Designing a nanobody against a single-stranded DNA-binding protein

The target is the single-stranded DNA-binding protein of an Acidimicrobiales bacterium.

Target sequence: MNVVVLHGTLSSDAVTRALPSGDRLVQLELTIREAGSPTASVPLAWIGAPARATSWLAGTELVVRGRVQRRFFRVSGTTSSRTEVVVEAAVPARQRARASALVRAASVVLADGSETDALEVR

Starting nanobody (VHH), numbered sequentially along the chain: QVQLVESGGGLVQAGGSLRLSCAASGNIYKSYLMGWYRQTPGSQRELVATIVNRGGNYAGNTNYVDSVKGRFTISGDNAKNTVYLQMSSLKPEDTAVYYCNLAQSDDDSDDEEDYWGQGTQVTVSS

Backbone model:
């Protein structure tokens, strides 16, 4: 099971990149602040992002569902890596019904996965 | 729906310049992504440049394929729903049909609308 749900605020404007295939990649930097926890900065990558995501500015509050991934790549002959969340769904937090639905979808995935794993062990 | 009309293509010598225009009309949202793609016979369309329109704010919202960085500039005129591709230092390998694209989605929907122009020929001679 690889599911992440995040609620935070963009620290910079969305960055849109075009892949050679023509697919849209939107890169986002999400800052998460919770009482009693250190501030977290989470890089997000959204392949196939909808056009609305390309216009999100710094200060936009988002609810995000995705997966944690670590990518490896070469920089001047040296192997480097980047840990990021690959976005599956994201909406502005002000759209409360859509944000709630996004969170519920993640909970259903975990419940189904737990039940399936329990049955397989038996 | 949305219609896109490209113009500004033509024949130019290597090292020359052209400016492509794409005028969009129809049911266009407040925020949308526009871009230029190009295609040679027997190949798939490839991206050249994109720009995000957020009510006229274009700063920091452009992207280019590496082969055109520093030579091509995408810009927009929100009042006219028009984007431009300023092409400089043109090379024979830039020869292609150039297509305008507009992608938009409603803030309240995951559905995306995707529109294409008819294309304009750019030919760069030695």
């Amino acid at each position: 099971m690889n599911v992440v749900v995040l609620h935070g605020t963009l620290s910079s404007d969305a960055v849109t990149r075009a892949l050679p295939s023509g697919d849209r990649l939107v890169q986002l930097e999400l800052t998460i602040r919770e009482a009693g926890s250190p501030t977290a900065s989470v890089p997000l990558a959204w392949i196939g992002a909808p056009a609305r995501a390309t216009s999100w500015l710094a200060g936009t509050e988002l609810v995000v569902r995705g997966r944690v991934q670590r990518r490896f790549f070469r920089v001047s002959g040296t192997t480097s890596s980047r840990t990021e969340v690959v976005v599956e769904a994201a909406v502005p937090a002000r759209q409360r019904a859509r944000a709630s639905a996004l969170v519920r979808a993640a909970s259903v995935v975990l419940a189904d996965g737990s039940e399936t794993d329990a049955l397989e062990v038996r | 729906q949305v219609q896109l009309v490209e113009s500004g293509g033509g024949l130019v010598q290597a090292g020359g310049s052209l400016r492509l225009s794409c005028a969009a009309s129809g049911n266009i949202y407040k925020s949308y992504l526009m871009g230029w793609y190009r295609q040679t016979p027997g190949s798939q369309r490839e991206l050249v440049a994109t720009i995000v329109n957020r009510g006229g704010n274009y700063a920091g919202n452009t992207n280019y394929v590496d082969s055109v960085k520093g030579r091509f500039t995408i810009s927009g005129d929100n009042a006219k729903n028009t984007v431009y591709l300023q092409m400089s230092s043109l090379k024979p390998e830039d020869t292609a049909v150039y297509y305008c694209n507009l992608a938009q989605s409603d803030d309240d929907s995951d559905d995306e609308e995707d529109y294409w122009g008819q294309g304009t020929q750019v030919t760069v001679s030695s």

All structures and binding effects described here are computed, not measured.

1. The starting nanobody is the first template, and its CDR2 residue Arg54 hydrogen-bonds to the backbone of target Thr54 and rests against target Ser55 and Leu57. Does Arg54Asn retain, exceed or fall short of the template's predicted binding? It falls short. The variant has no reliable pose, so the cause is uncertain.

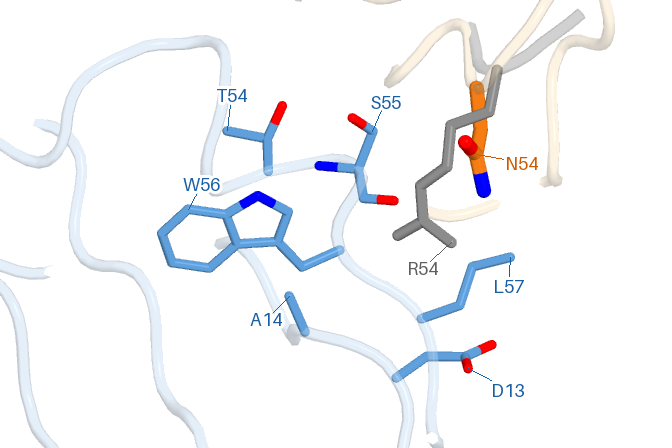
Arg54Asn near target Thr54, Ser55 and Leu57, with the old side chain gray, the new one orange and target residues blue. Only one of the repeated predictions is pictured each time, with dashes for its possible hydrogen bonds; the text follows the consensus of the predictions, so the two can differ.

2. In CDR3, Asp107 forms a salt bridge with target Arg94, and its backbone hydrogen-bonds to target Gln95 and Arg98. Could Asp107Glu cost the binder some of its grip? No, the predicted grip stays about the same, and the template is kept. Glutamate preserves the backbone bonds but loses the salt bridge, which suggests that the bridge is dispensable.

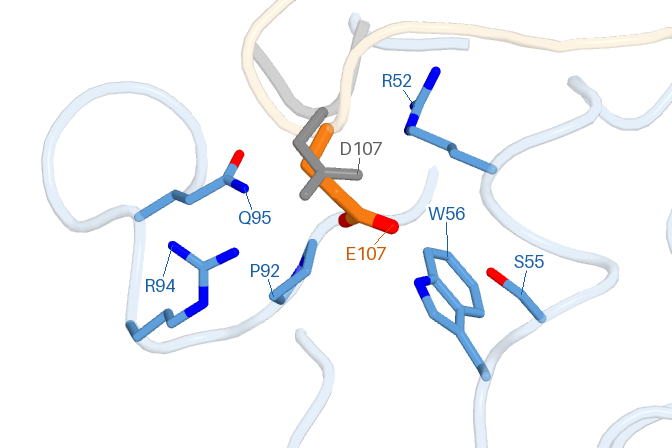
Asp107Glu near target Trp56, Arg94 and Gln95.

3. Val52 in CDR2 sits against target Thr54. Would Val52Met be preferred over the template? No, the template is predicted to bind far better. No dependable pose emerges, but the longer methionine may not fit where the compact valine does.

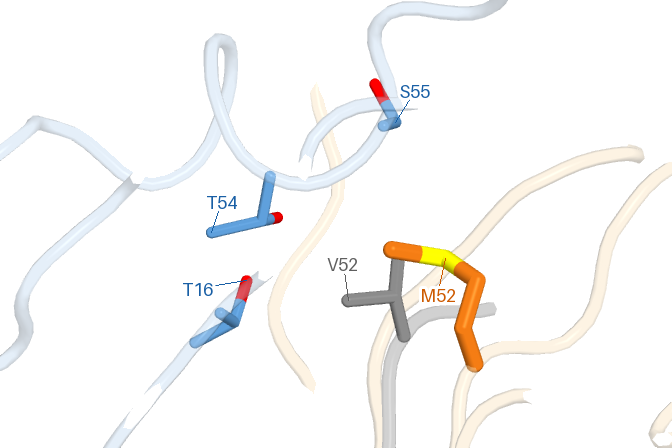
Val52Met near target Thr16, Thr54 and Ser55.

4. Glu112 in CDR3 makes a salt bridge with target Arg24, touches target Pro50 and Ala51, and hydrogen-bonds to that alanine's backbone. How does predicted affinity change with Glu112Asp? It holds about steady, and the template stays. Aspartate makes the same contacts, while binder Arg54 gains one with target Asp13. The carboxylate seems to matter more than side-chain length.

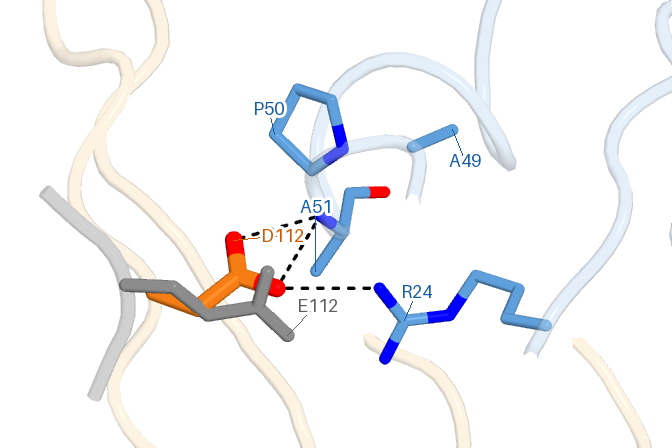
Glu112Asp near target Arg24, Pro50 and Ala51.

5. Val52Gln puts a polar amide in place of the CDR2 valine that touches target Thr54. Does it improve affinity? No, predicted affinity drops. The variant cannot be placed with confidence. Glutamine and methionine differ in polarity but are both longer than valine, so limited room is a plausible shared cause.

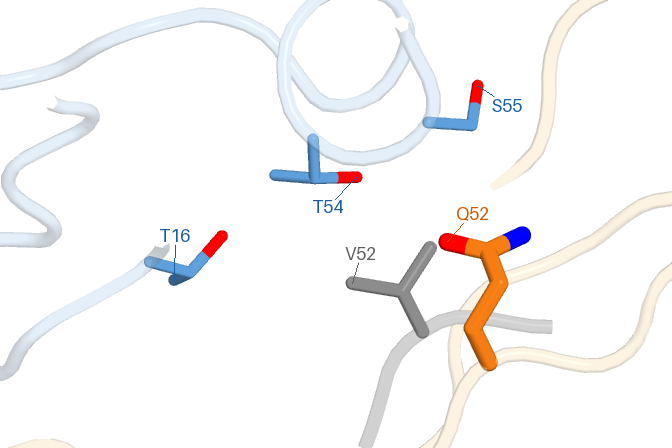
Val52Gln near target Thr16, Thr54 and Ser55.

6. Glu112Val removes the CDR3 acid that pairs with target Arg24 and bonds to the backbone of target Ala51. Does the variant match, beat or trail the template in predicted binding? It trails by a wide margin. Its pose is uncertain, but a valine side chain can make neither polar interaction, which probably accounts for the loss.

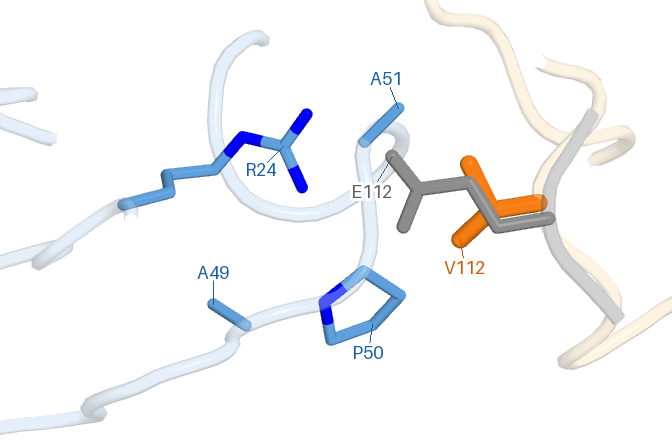
Glu112Val near target Arg24, Pro50 and Ala51.

7. Glu112Gly takes away the whole binder side chain beside target Arg24, Pro50 and Ala51. Could this loosen the binder's hold? Yes, the predicted hold loosens. There is no trustworthy pose, though the missing carboxylate is again the likely cause.

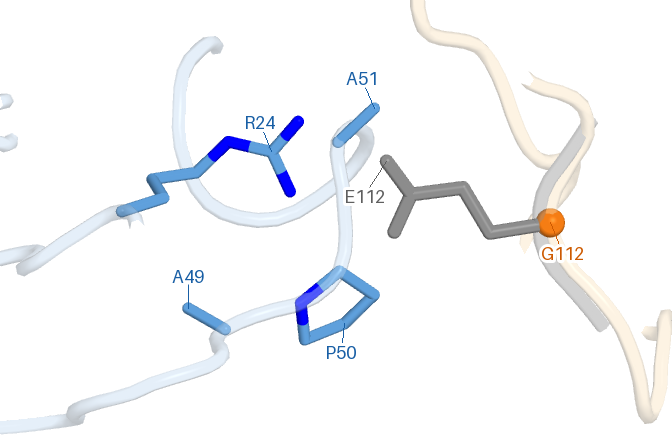
Glu112Gly laid onto the earlier design's pose, near target Arg24, Pro50 and Ala51.

8. Leu33 in CDR1 lies against target Arg24. Would Leu33Val be favored over the template for engaging the target? Yes, it is predicted to bind far better, and it becomes the template. Val33 contacts target Thr54 instead of Arg24. The smaller hydrophobic side chain may fit more snugly there, and may leave the arginine more room to pair with binder Glu112.

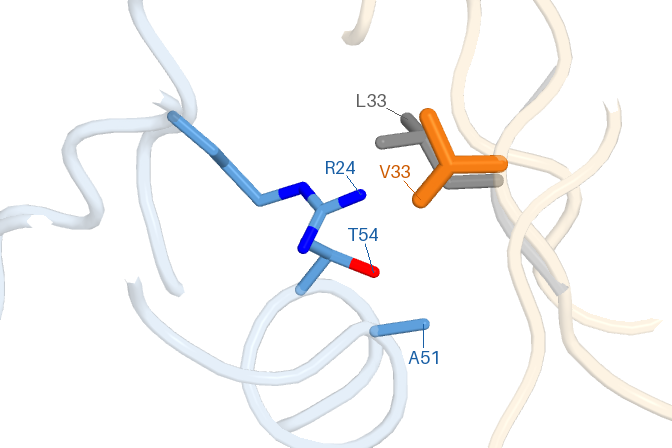
Leu33Val near target Arg24, Ala51 and Thr54.

9. In the new template, binder Asp107 has its salt bridge to target Arg94, its backbone bonds to target Gln95 and Arg98, and a further hydrogen bond to that glutamine. What does Asp107Trp do to predicted affinity? It falls steeply. No reliable pose is found. Since glutamate is tolerated without the salt bridge, tryptophan's bulk or the loss of negative charge near the target's arginines is a likelier cause than that one bond.

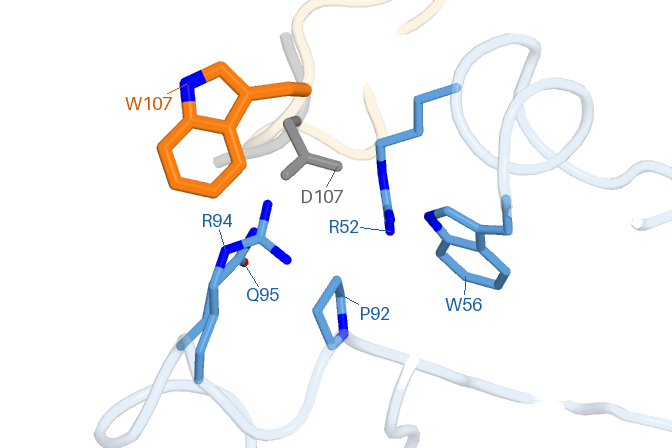
Asp107Trp near target Trp56, Arg94 and Gln95.

10. Ser105 in CDR3 hydrogen-bonds to the backbone of target Arg52. Does Ser105Met improve affinity? No, predicted affinity drops sharply. The pose is unresolved, but methionine lacks the hydroxyl for that bond and may be too large to sit so close to the target's main chain.

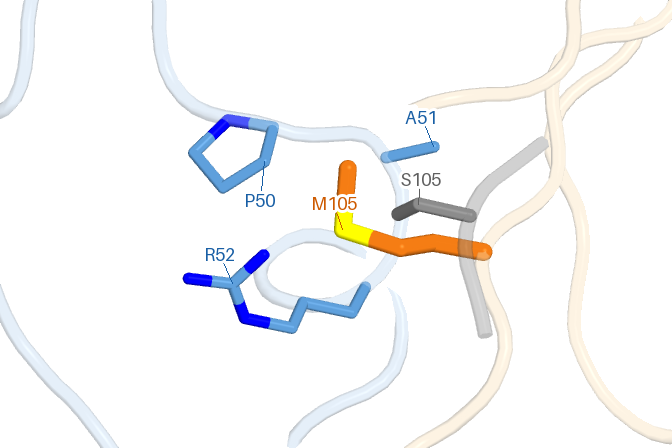
Ser105Met near target Pro50, Ala51 and Arg52.

11. Asp106 in CDR3 only grazes target Arg52. Does the charge reversal Asp106Arg retain, exceed or fall short of the template's predicted binding? It exceeds it, and the mutation joins Leu33Val in the template. Arg106 also makes only glancing contact with target Arg52. Elsewhere, framework Leu47 now touches target Gly22 and binder Asp107 hydrogen-bonds to target Trp56, while binder Asp108 loses its hydrogen bond to target Gln95. The benefit may be indirect, through a change in how the loop settles.

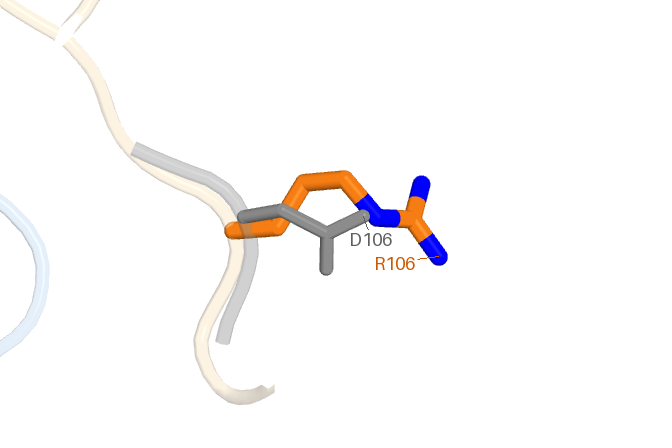
Asp106Arg, with no target residue close enough to be drawn.

12. Ser31 in CDR1 hydrogen-bonds to target Ser55. Could Ser31Arg cost the binder some grip? Yes, the modelled grip weakens. Arginine leans on target Ser55 without the hydrogen bond, and binder Leu47 loses contact with target Gly22. A short hydroxyl side chain appears better matched to this small polar partner.

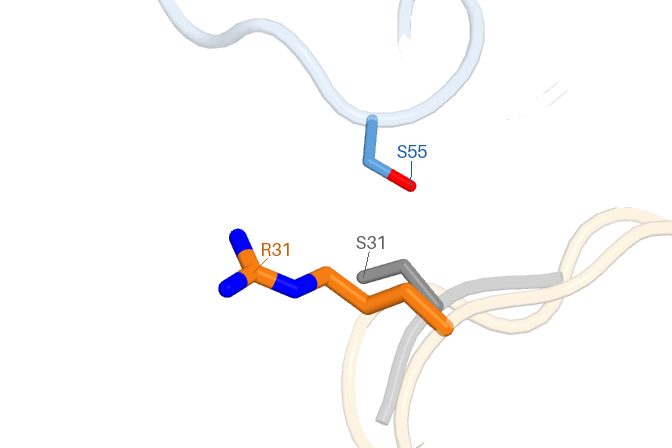
Ser31Arg near target Ser55.

13. By this round, binder Arg54 forms a salt bridge with target Asp13, bonds to the backbones of target Ala14 and Thr54, and touches target Ser55 and Leu57. Would Arg54Pro be preferred over the template? No, neither is predicted to bind clearly better, so the template stays. Proline makes no lasting contact with the target, and the contacts do not explain the tie. Its rigidity might offset the lost bonds in a way that asparagine in round 1 cannot.

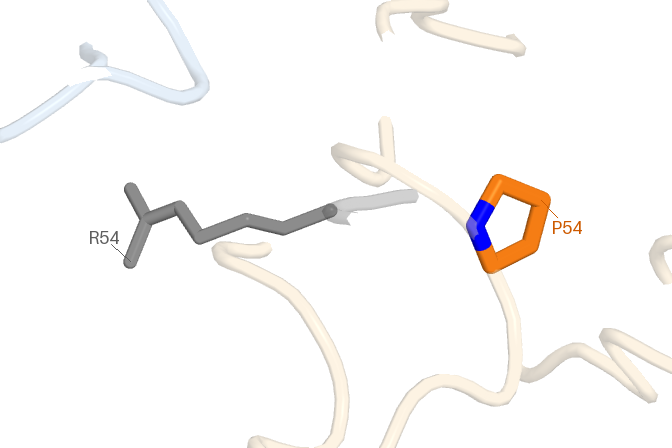
Arg54Pro with the old binder laid onto the new pose and no target residue close enough to be drawn.

14. Ser109 in CDR3 hydrogen-bonds through its own backbone to target Arg52. How does predicted affinity respond to Ser109Trp? It falls a long way. The backbone bond survives, but binder Asp107 loses its bond to target Trp56. The large ring may disturb the neighboring stretch of the loop.

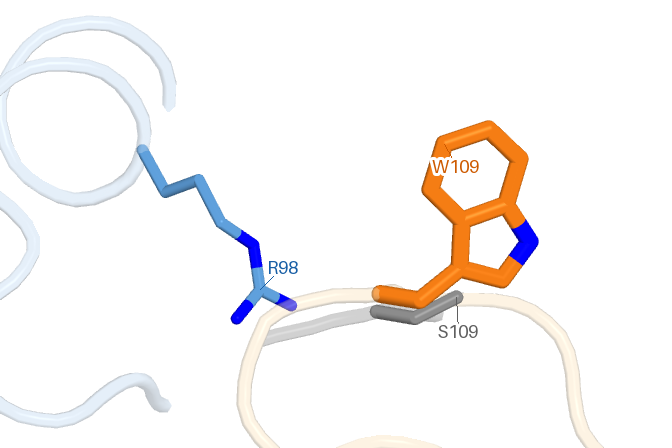
Ser109Trp near target Arg98.

15. Binder Glu112 still pairs with target Arg24, touches target Pro50 and bonds to the backbone of target Ala51. Does Glu112Met raise affinity? No, computed affinity drops greatly. The variant has no dependable pose. Methionine has roughly glutamate's reach without its charge, which again points to a need for the carboxylate.

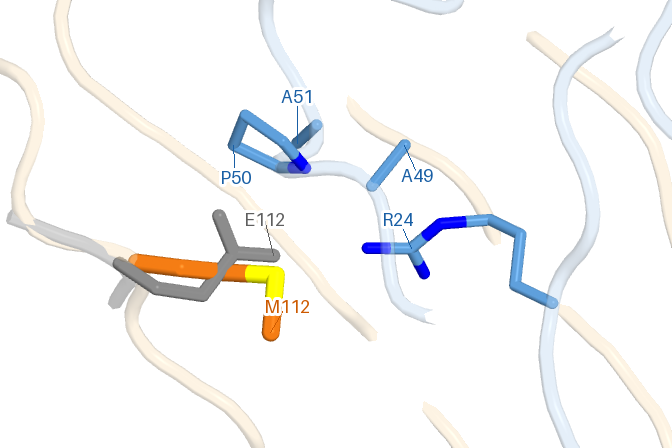
Glu112Met near target Arg24, Pro50 and Ala51.

16. Ser105Tyr replaces the CDR3 serine bonded to the backbone of target Arg52 with a ring that also carries a hydroxyl. Does the variant equal, surpass or fall below the template in predicted binding? It falls far below. Tyrosine presses on target Ala51 and Arg52 and hydrogen-bonds to target Ser55, and the pose shifts. Binder Leu47 gains contact with target Thr16, and binder Val52 and Arg54 make new contacts with target Ser55. However, binder Ser31, Val33 and Leu47 lose their respective links to target Ser55, Thr54 and Gly22. As with methionine, the side chain seems too large for the serine's place.

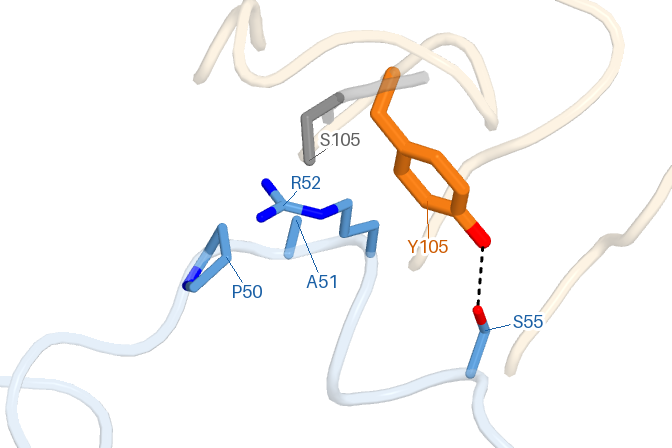
Ser105Tyr near target Ala51, Arg52 and Ser55.

17. Asp108 in CDR3 just brushes target Gln95 and Arg98. Could Asp108Tyr weaken the binder's grip? Yes, the predicted grip is much looser. Tyrosine rests on target Gln95, and binder Asp107 loses its bond to target Trp56. Added bulk may unsettle the loop, and losing an acid near the target's arginines may contribute.

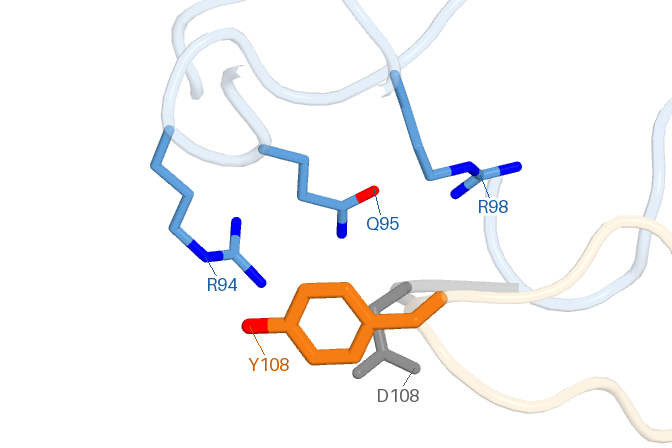
Asp108Tyr near target Arg94, Gln95 and Arg98.

The best design overall carries Leu33Val and Asp106Arg. It is predicted to bind far better than the starting nanobody, and its interface is modelled with moderate confidence.

Final sequence: QVQLVESGGGLVQAGGSLRLSCAASGNIYKSYVMGWYRQTPGSQRELVATIVNRGGNYAGNTNYVDSVKGRFTISGDNAKNTVYLQMSSLKPEDTAVYYCNLAQSRDDSDDEEDYWGQGTQVTVSS

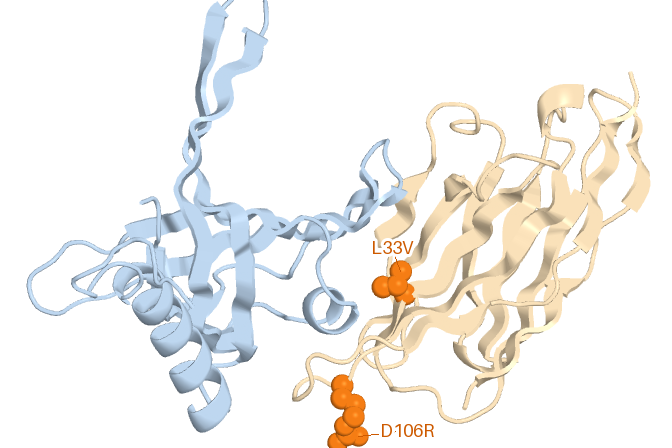
The whole final complex, with the target pale blue, the binder pale orange and the Leu33Val and Asp106Arg side chains as orange spheres.

Against this target, the predictions favor CDR3 acids facing the target's arginines. Binder position 112 needs a carboxylate, glutamate or aspartate, for target Arg24. Position 107 accepts either acid near target Arg94, and binder Asp110, never mutated here, pairs with target Arg52 and Arg98. Acidity is not favored everywhere, however: arginine outperforms aspartate at binder position 106, which hardly meets the target.

Around target Arg52 to Ser55, the predictions favor compact binder side chains: valines at 33 and 52 for packing, and serines at 31 and 105 for hydrogen bonds. Binder position 54 does about as well with proline as with arginine, but worse with asparagine. Framework Leu47, Asn61 and Asn63 add untested contacts along target Thr16 to Ala18 and at target Gly22. The binder changes to avoid, as modelled, are uncharged residues at 112, longer side chains at 31, 52 and 105, and large aromatic rings at 107 to 109.